Nanobody substitutions against a viral DUF5872 protein

The target is a DUF5872 domain-containing protein from a viral metagenome, possibly one domain of it: MATRKQILRTYKSWRRNNPTTHQRTLQLKRCGKKCFLGSKKSFPICNAGSCKRSKGGIMSAYIRAREMTRRARDRTIEKHRAPYYYVIAKKAKTLLKRLFSSSRKTRKSRT

The starting nanobody, numbered sequentially like the target, is: QVQLQESGGGLVQAGGSLRLSCAASGNFFDILYIGWYRQAPGKEREFVAAINIFGNTYYADSVKGRFTISRDNAKNTVYLQMNSLKPEDTAVYYCASIIADYWGQGTQVTVSS

Folding the sequences together gives this model.
């Protein structure tokens, strides 16, 4: 599990390095859809000027997708949008597990 | 485990003010995004306000301009300042971790006319 300090540092770094709307347009053209978990240019996960996915970007996408899923279920936005955001949250969670929660994997020893 | 403890509820006359507190503890990831919800008798729970660790806020339309959400990151405490209270604000108010999908026990707010 990621520590509080790791999470906070990662989130603050993303705030400084997340792409603007114009930078997202360039990322979509250069990097393709790998830098976005949502449709079009939504839910960016790569740092500005980069095609490399960032821990902070993925974490931000997860938090936002969980927020929007909850808001749809609570009907502060249209309820039918909940599945869309839920899928994004699931994708982000999978990526976070590989980056933060992938503590020791016990491999079966042949010896 | 995330723990959320609400306080500050009570009885107040219409036009009055209350400040609710939510003390949060647990995994820091789970407390990054805290919100307030409310449920009046016979109604579904509804969103009131939310704030993230960076201080970005959003509000339900019914409370905009009257309620203010804030947080003290050093104390991991979220506040809901409720001004110009109306009888229709009467409800149990719940603090929630939006990320963990976890709610506190609630605090009663009653606004008399």
């Amino acid at each position: 599990m990621a520590t509080r300090k790791q999470i906070l540092r990662t989130y603050k770094s993303w705030r400084r390095n997340n792409p603007t709307t114009h930078q997202r347009t360039l990322q979509l053209k250069r990097c393709g859809k790998k830098c976005f978990l949502g449709s079009k240019k939504s839910f960016p996960i790569c740092n500005a000027g980069s095609c490399k996915r960032s821990k902070g970007g993925i974490m931000s996408a997860y938090i936002r997708a969980r927020e929007m899923t909850r808001r749809a279920r609570d009907r502060t936005i249209e309820k039918h949008r909940a599945p869309y955001y839920y899928v994004i949250a699931k994708k982000a969670k999978t990526l976070l597990k590989r980056l933060f929660s992938s503590s020791r994997k016990t491999r079966k020893s042949r010896t | 485990q995330v723990q959320l403890q609400e306080s500050g509820g009570g009885l107040v006359q219409a036009g009055g003010s209350l400040r609710l507190s939510c003390a949060a503890s647990g995994n820091f990831f789970d407390i990054l995004y805290i919100g307030w919800y409310r449920q009046a008798p016979g109604k579904e729970r509804e969103f009131v306000a939310a704030i993230n660790i960076f201080g970005n806020t959003y509000y339900a339309d019914s409370v905009k301009g009257r309620f203010t959400i804030s947080r003290d990151n050093a104390k991991n405490t979220v506040y809901l300042q409720m001004n110009s209270l109306k009888p229709e604000d009467t409800a149990v108010y719940y603090c929630a971790s939006i990320i963990a999908d976890y709610w506190g026990q609630g605090t009663q707010v009653t606004v008399s006319s």

The structures here come from modelling, and the effects on binding are predictions drawn from them, not measurements.

We begin in the binder's CDR1 with F28→Y, which leaves the modelled interface about level with the starting design, our reference. Like phenylalanine, tyrosine rests against the target's R4 and I7, and its hydroxyl finds no hydrogen-bond partner. Binder F29 gains contact with target L96, without evident benefit.

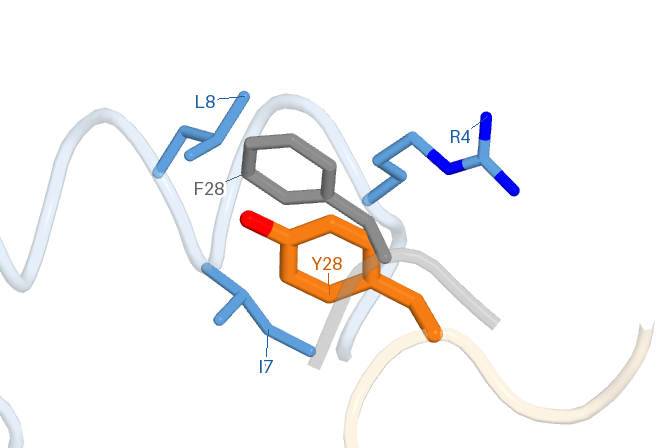
F28→Y beside target R4, I7 and L8, with the old side chain gray, the new one orange and target residues blue. Dashes in these pictures mark polar contacts in a single prediction; the text follows the consensus of the predictions, so the two can differ.

F28→L also ranks alongside the reference. Leucine keeps the contacts with target R4 and I7, suggesting that an aromatic ring is dispensable here. Binder F29 again reaches target L96, while binder Y33 loses its hydrogen bond to target E67.

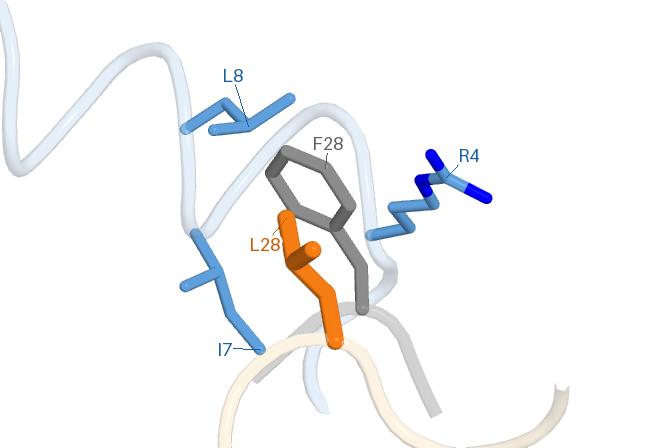
F28→L with target R4, I7 and L8.

In CDR2, Y58→T is expected to make little difference. The tyrosine lies against target E67, whereas the smaller threonine hydrogen-bonds to it, perhaps an even exchange. We keep the reference.

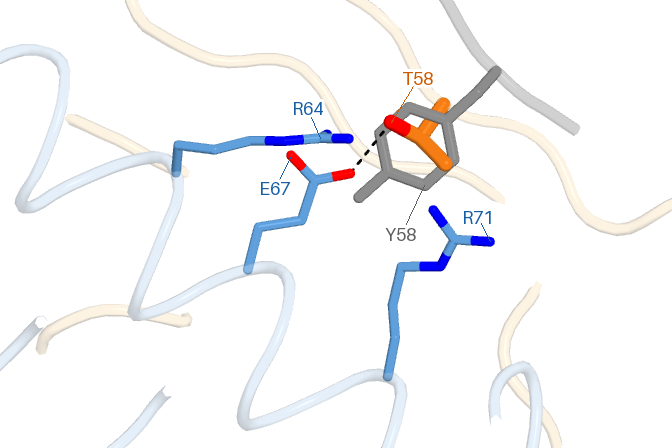
Y58→T with target R64, E67 and R71.

The mutant F54→H/D101→R, spanning CDR2 and CDR3, ranks lower. In the reference, F54 leans on target Y11 and D101 forms a salt bridge with target R70. The mutant cannot be placed reliably, so its contacts are unknown. Putting a positive charge opposite an arginine is a plausible cost, but the more polar histidine could also contribute.

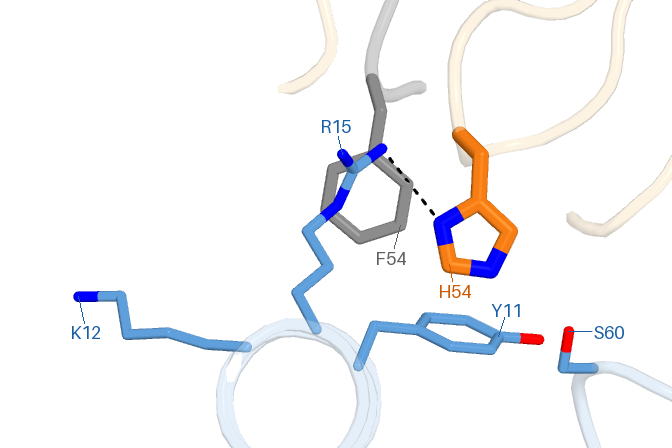
F54→H with target Y11, K12, R15 and S60.

With F28→W, the ranking is essentially unchanged. The bulky indole gives up target R4 and I7 and only grazes target A2. Since that loss is tolerated, position 28 seems to contribute little to this reference.

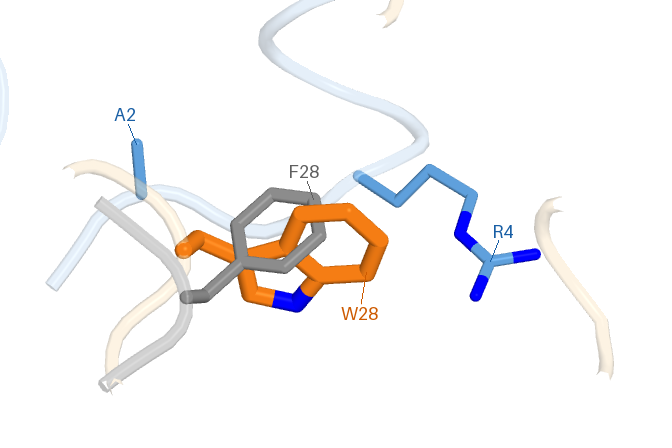
F28→W with target A2 and R4, the old binder laid onto the new pose.

N27→M/D101→A is expected to hurt. N27, in CDR1, has no stable contact with the target, while alanine at 101 cannot supply the salt bridge to target R70. Again the placement is too uncertain to interpret. Loss of the aspartate is the common thread with F54→H/D101→R, though neither mutant isolates it.

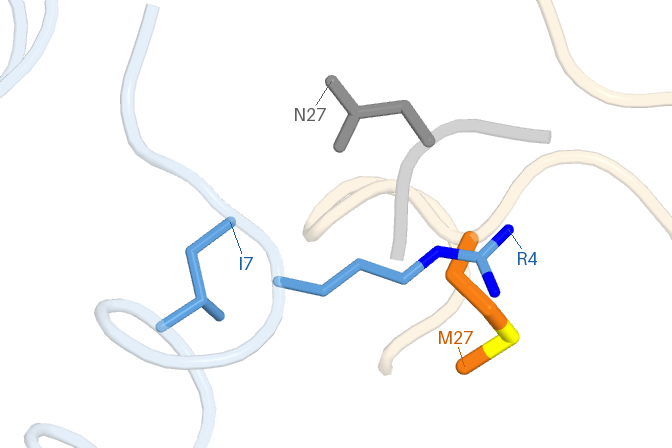
N27→M with target R4 and I7, the mutant laid onto the earlier design's pose.

Next comes I31→V in CDR1, and the modelled interface improves. Both side chains merely brush target R4. Elsewhere, binder F29 meets target L96 and framework F47 meets target D74, while binder Y33 loses its hydrogen bond to target E67. These shifts do not clearly explain the gain. V31 is carried forward in the new reference.

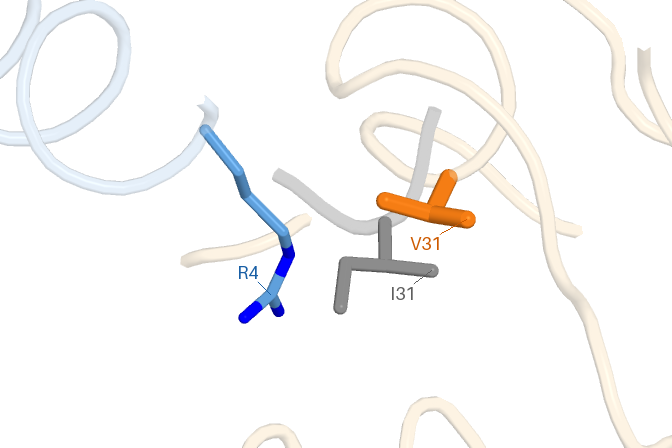
I31→V with target R4.

L32→F/F54→L, in CDR1 and CDR2, ranks far higher. Where L32 touches target I63, the broader F32 spans both I63 and Y11. L54 keeps its predecessor's contacts with target Y11 and K12 and adds R15. The backbone of binder G26 also gains a hydrogen bond to target R4, and the hydrogen bond to target E67 passes from binder Y58 to Y33. Fuller nonpolar packing around the target's Y11 is a likely reason, although we cannot divide the credit. Both substitutions join the reference.

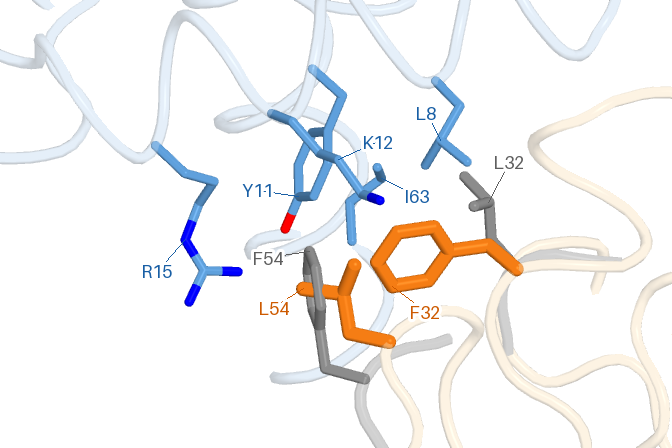
L32→F/F54→L with target L8, Y11, K12, R15 and I63.

Within CDR2, I53→M/Y58→K is expected to help. Isoleucine hardly reaches target L8, but the longer, flexible methionine settles against it, a natural hydrophobic pairing. Position 58 stays peripheral, with tyrosine skimming target R71 and lysine skimming R71 and T76. The gain comes even though binder Y33 loses its hydrogen bond to target E67. Methionine offers the easier explanation, but it is not tested alone, and the pair enters the reference together.

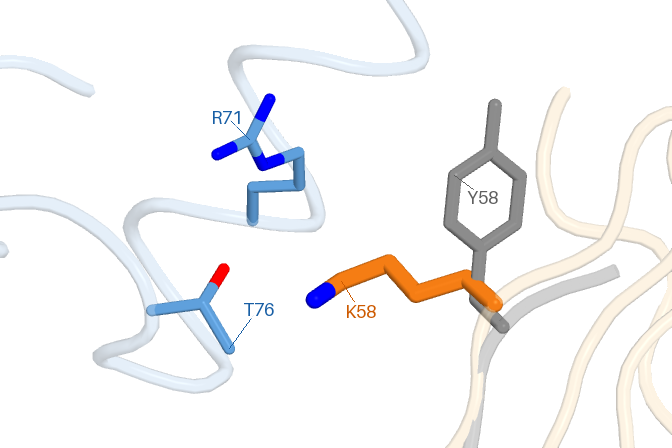
Y58→K with target R71 and T76.

With I98→N in CDR3, the modelled interface deteriorates sharply. Isoleucine lies against target R70, whose long side chain offers a nonpolar stretch. Asparagine leaves it, hydrogen-bonding to target Y62 and making a backbone hydrogen bond with target R66. Meanwhile, framework Y37 loses its hydrogen bond to target D74, and binder M53 leaves target L8. The new polar contacts apparently cannot repay those losses, so I98 stays.

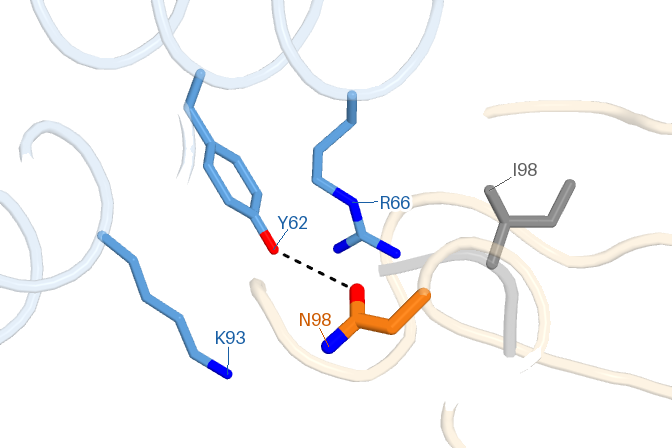
I98→N with target Y62, R66 and K93, the old binder laid onto the new pose.

Also in CDR3, I99→L/D101→M ranks far lower. Leucine preserves the contacts with target I63 and R66, including the backbone hydrogen bond, but loses Y62. In this reference, D101 forms salt bridges with target R70 and R73; neutral methionine simply rests against R73. Both charge pairing and hydrophobic fit are diminished, and either could account for the drop.

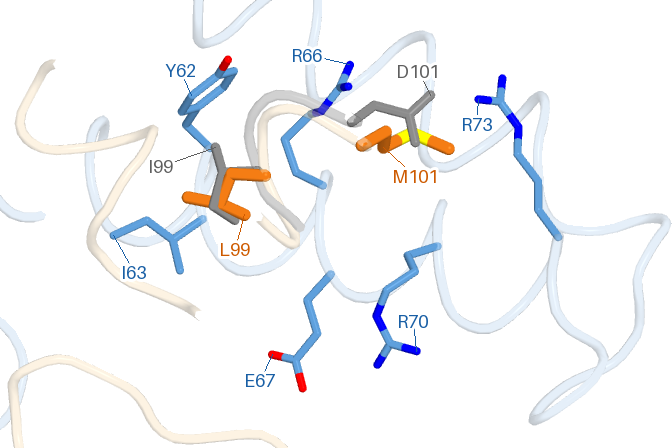
I99→L/D101→M with target Y62, I63, R66, E67, R70 and R73.

I98→Y/D101→S is expected to hurt considerably. Tyrosine keeps the contact with target R70, adds a backbone hydrogen bond to it, and reaches target E67. Serine hydrogen-bonds to target R66 but cannot form the aspartate's salt bridges. This suggests that neutral hydrogen bonds are a poor replacement for a negative charge beside these arginines, though the larger ring may carry its own cost.

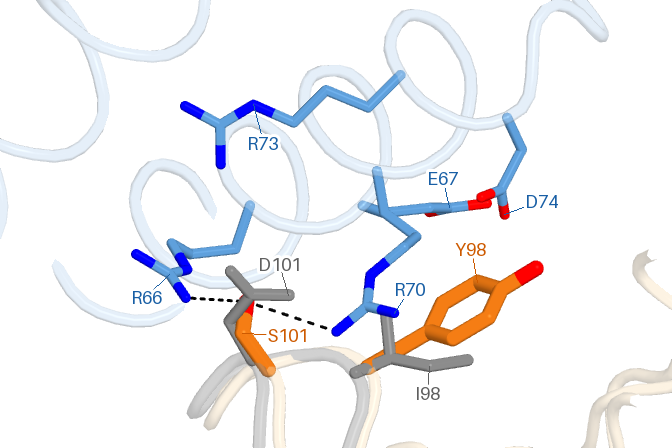
I98→Y/D101→S with target R66, E67, R70, R73 and D74.

Back in CDR1, F29→Y/Y33→T neither improves nor worsens the modelled interface appreciably. Y29 occupies the same hydrophobic patch as phenylalanine, formed by target M59, Y62, I63 and L96. T33 retains the contact with target E67 and adds a hydrogen bond. The preserved packing may explain the tie, and the reference stands.

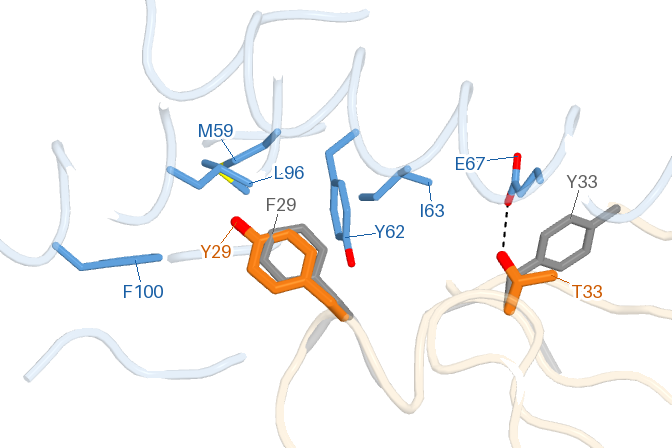
F29→Y/Y33→T with target M59, Y62, I63, E67 and L96, and the residue F100.

The mutant Y33→F/I98→L, in CDR1 and CDR3, ranks lower. F33 still touches target E67, and L98 still touches target R70. Binder R45 is no longer close to the like-charged R70, which should if anything help. The contacts therefore leave this decline unexplained.

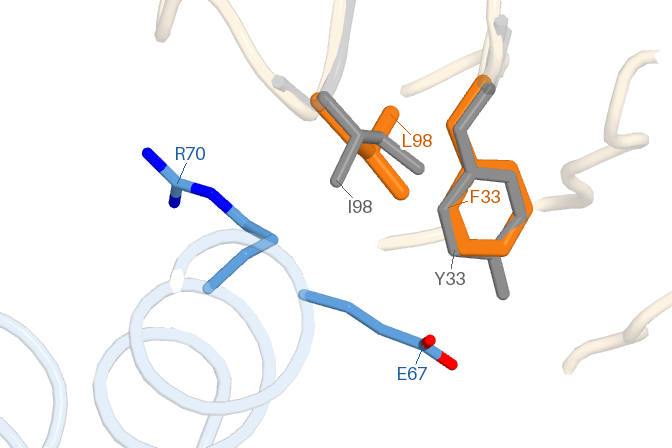
Y33→F/I98→L with target E67 and R70.

When we make F29→W/F32→I in CDR1, the modelled interface deteriorates greatly. Tryptophan keeps target M59, Y62 and L96 but loses I63. I32 gives up target Y11 and has only glancing contact with M59 and I63. The binder shifts, separating its Y37 from target D74, although its N56 gains a hydrogen bond to target R15. Enlarging one side chain while shrinking the other seems to spoil the fit around the target's I63.

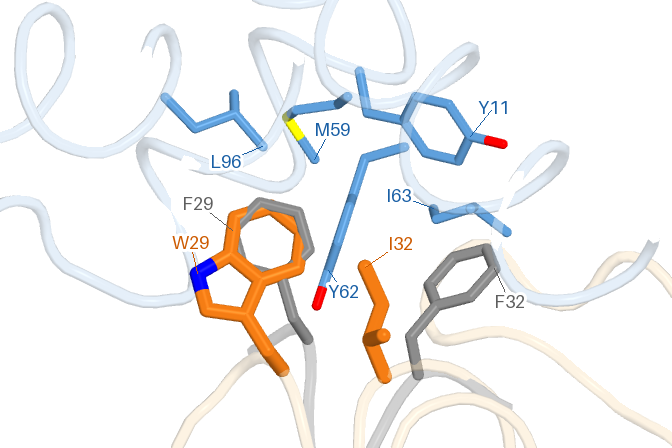
F29→W/F32→I with target Y11, M59, Y62, I63 and L96.

F29→I on its own ranks far below the reference. Isoleucine holds target M59 and Y62 but misses I63 and L96. Binder F28 also loses target M59, and binder M53 loses target L8. Hydrophobicity alone appears insufficient here: the patch seems to need the reach and flat shape of a six-membered aromatic ring.

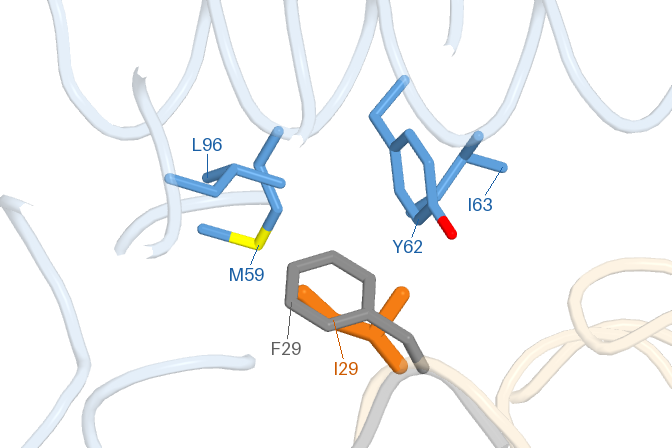
F29→I with target M59, Y62, I63 and L96.

The best design overall thus carries I31→V/L32→F/I53→M/F54→L/Y58→K. It ranks far higher than the start, and its interface is predicted with confidence: QVQLQESGGGLVQAGGSLRLSCAASGNFFDVFYIGWYRQAPGKEREFVAAINMLGNTKYADSVKGRFTISRDNAKNTVYLQMNSLKPEDTAVYYCASIIADYWGQGTQVTVSS

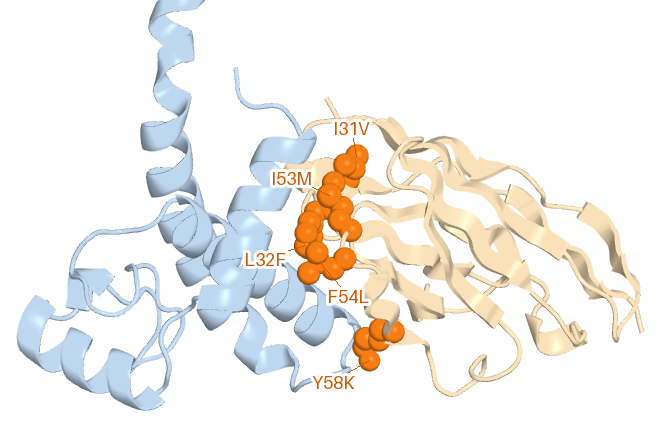
The whole final complex, with the target pale blue, the binder pale orange and side chains that differ from the start as orange spheres.

So what does this target want? The predictions favor well-fitted hydrophobic side chains across its helices. Binder position 29 suits phenylalanine, or apparently tyrosine, covering target M59, Y62, I63 and L96. F32 links target Y11 and I63, while M53 and L54 meet target L8 and K12, though these three residues arrive in paired substitutions. In CDR3, isoleucine is preferred at 98, against target R70, and appears well suited to 99, against target Y62, I63 and R66.

The predictions also favor aspartate at binder position 101, facing target R70 and R73. Every mutant that replaces it ranks lower, although each carries another substitution. Framework Y37 supports this end of the interface by hydrogen-bonding to target D74. Binder positions 28 and 58 look more permissive, and V31 is favored for reasons that remain unclear.

The things to avoid, on these predictions, are isoleucine in place of the ring at 29, asparagine at 98, and probably a neutral or positive residue at 101. An added hydrogen bond is unlikely to help if it costs hydrophobic packing or the salt bridges.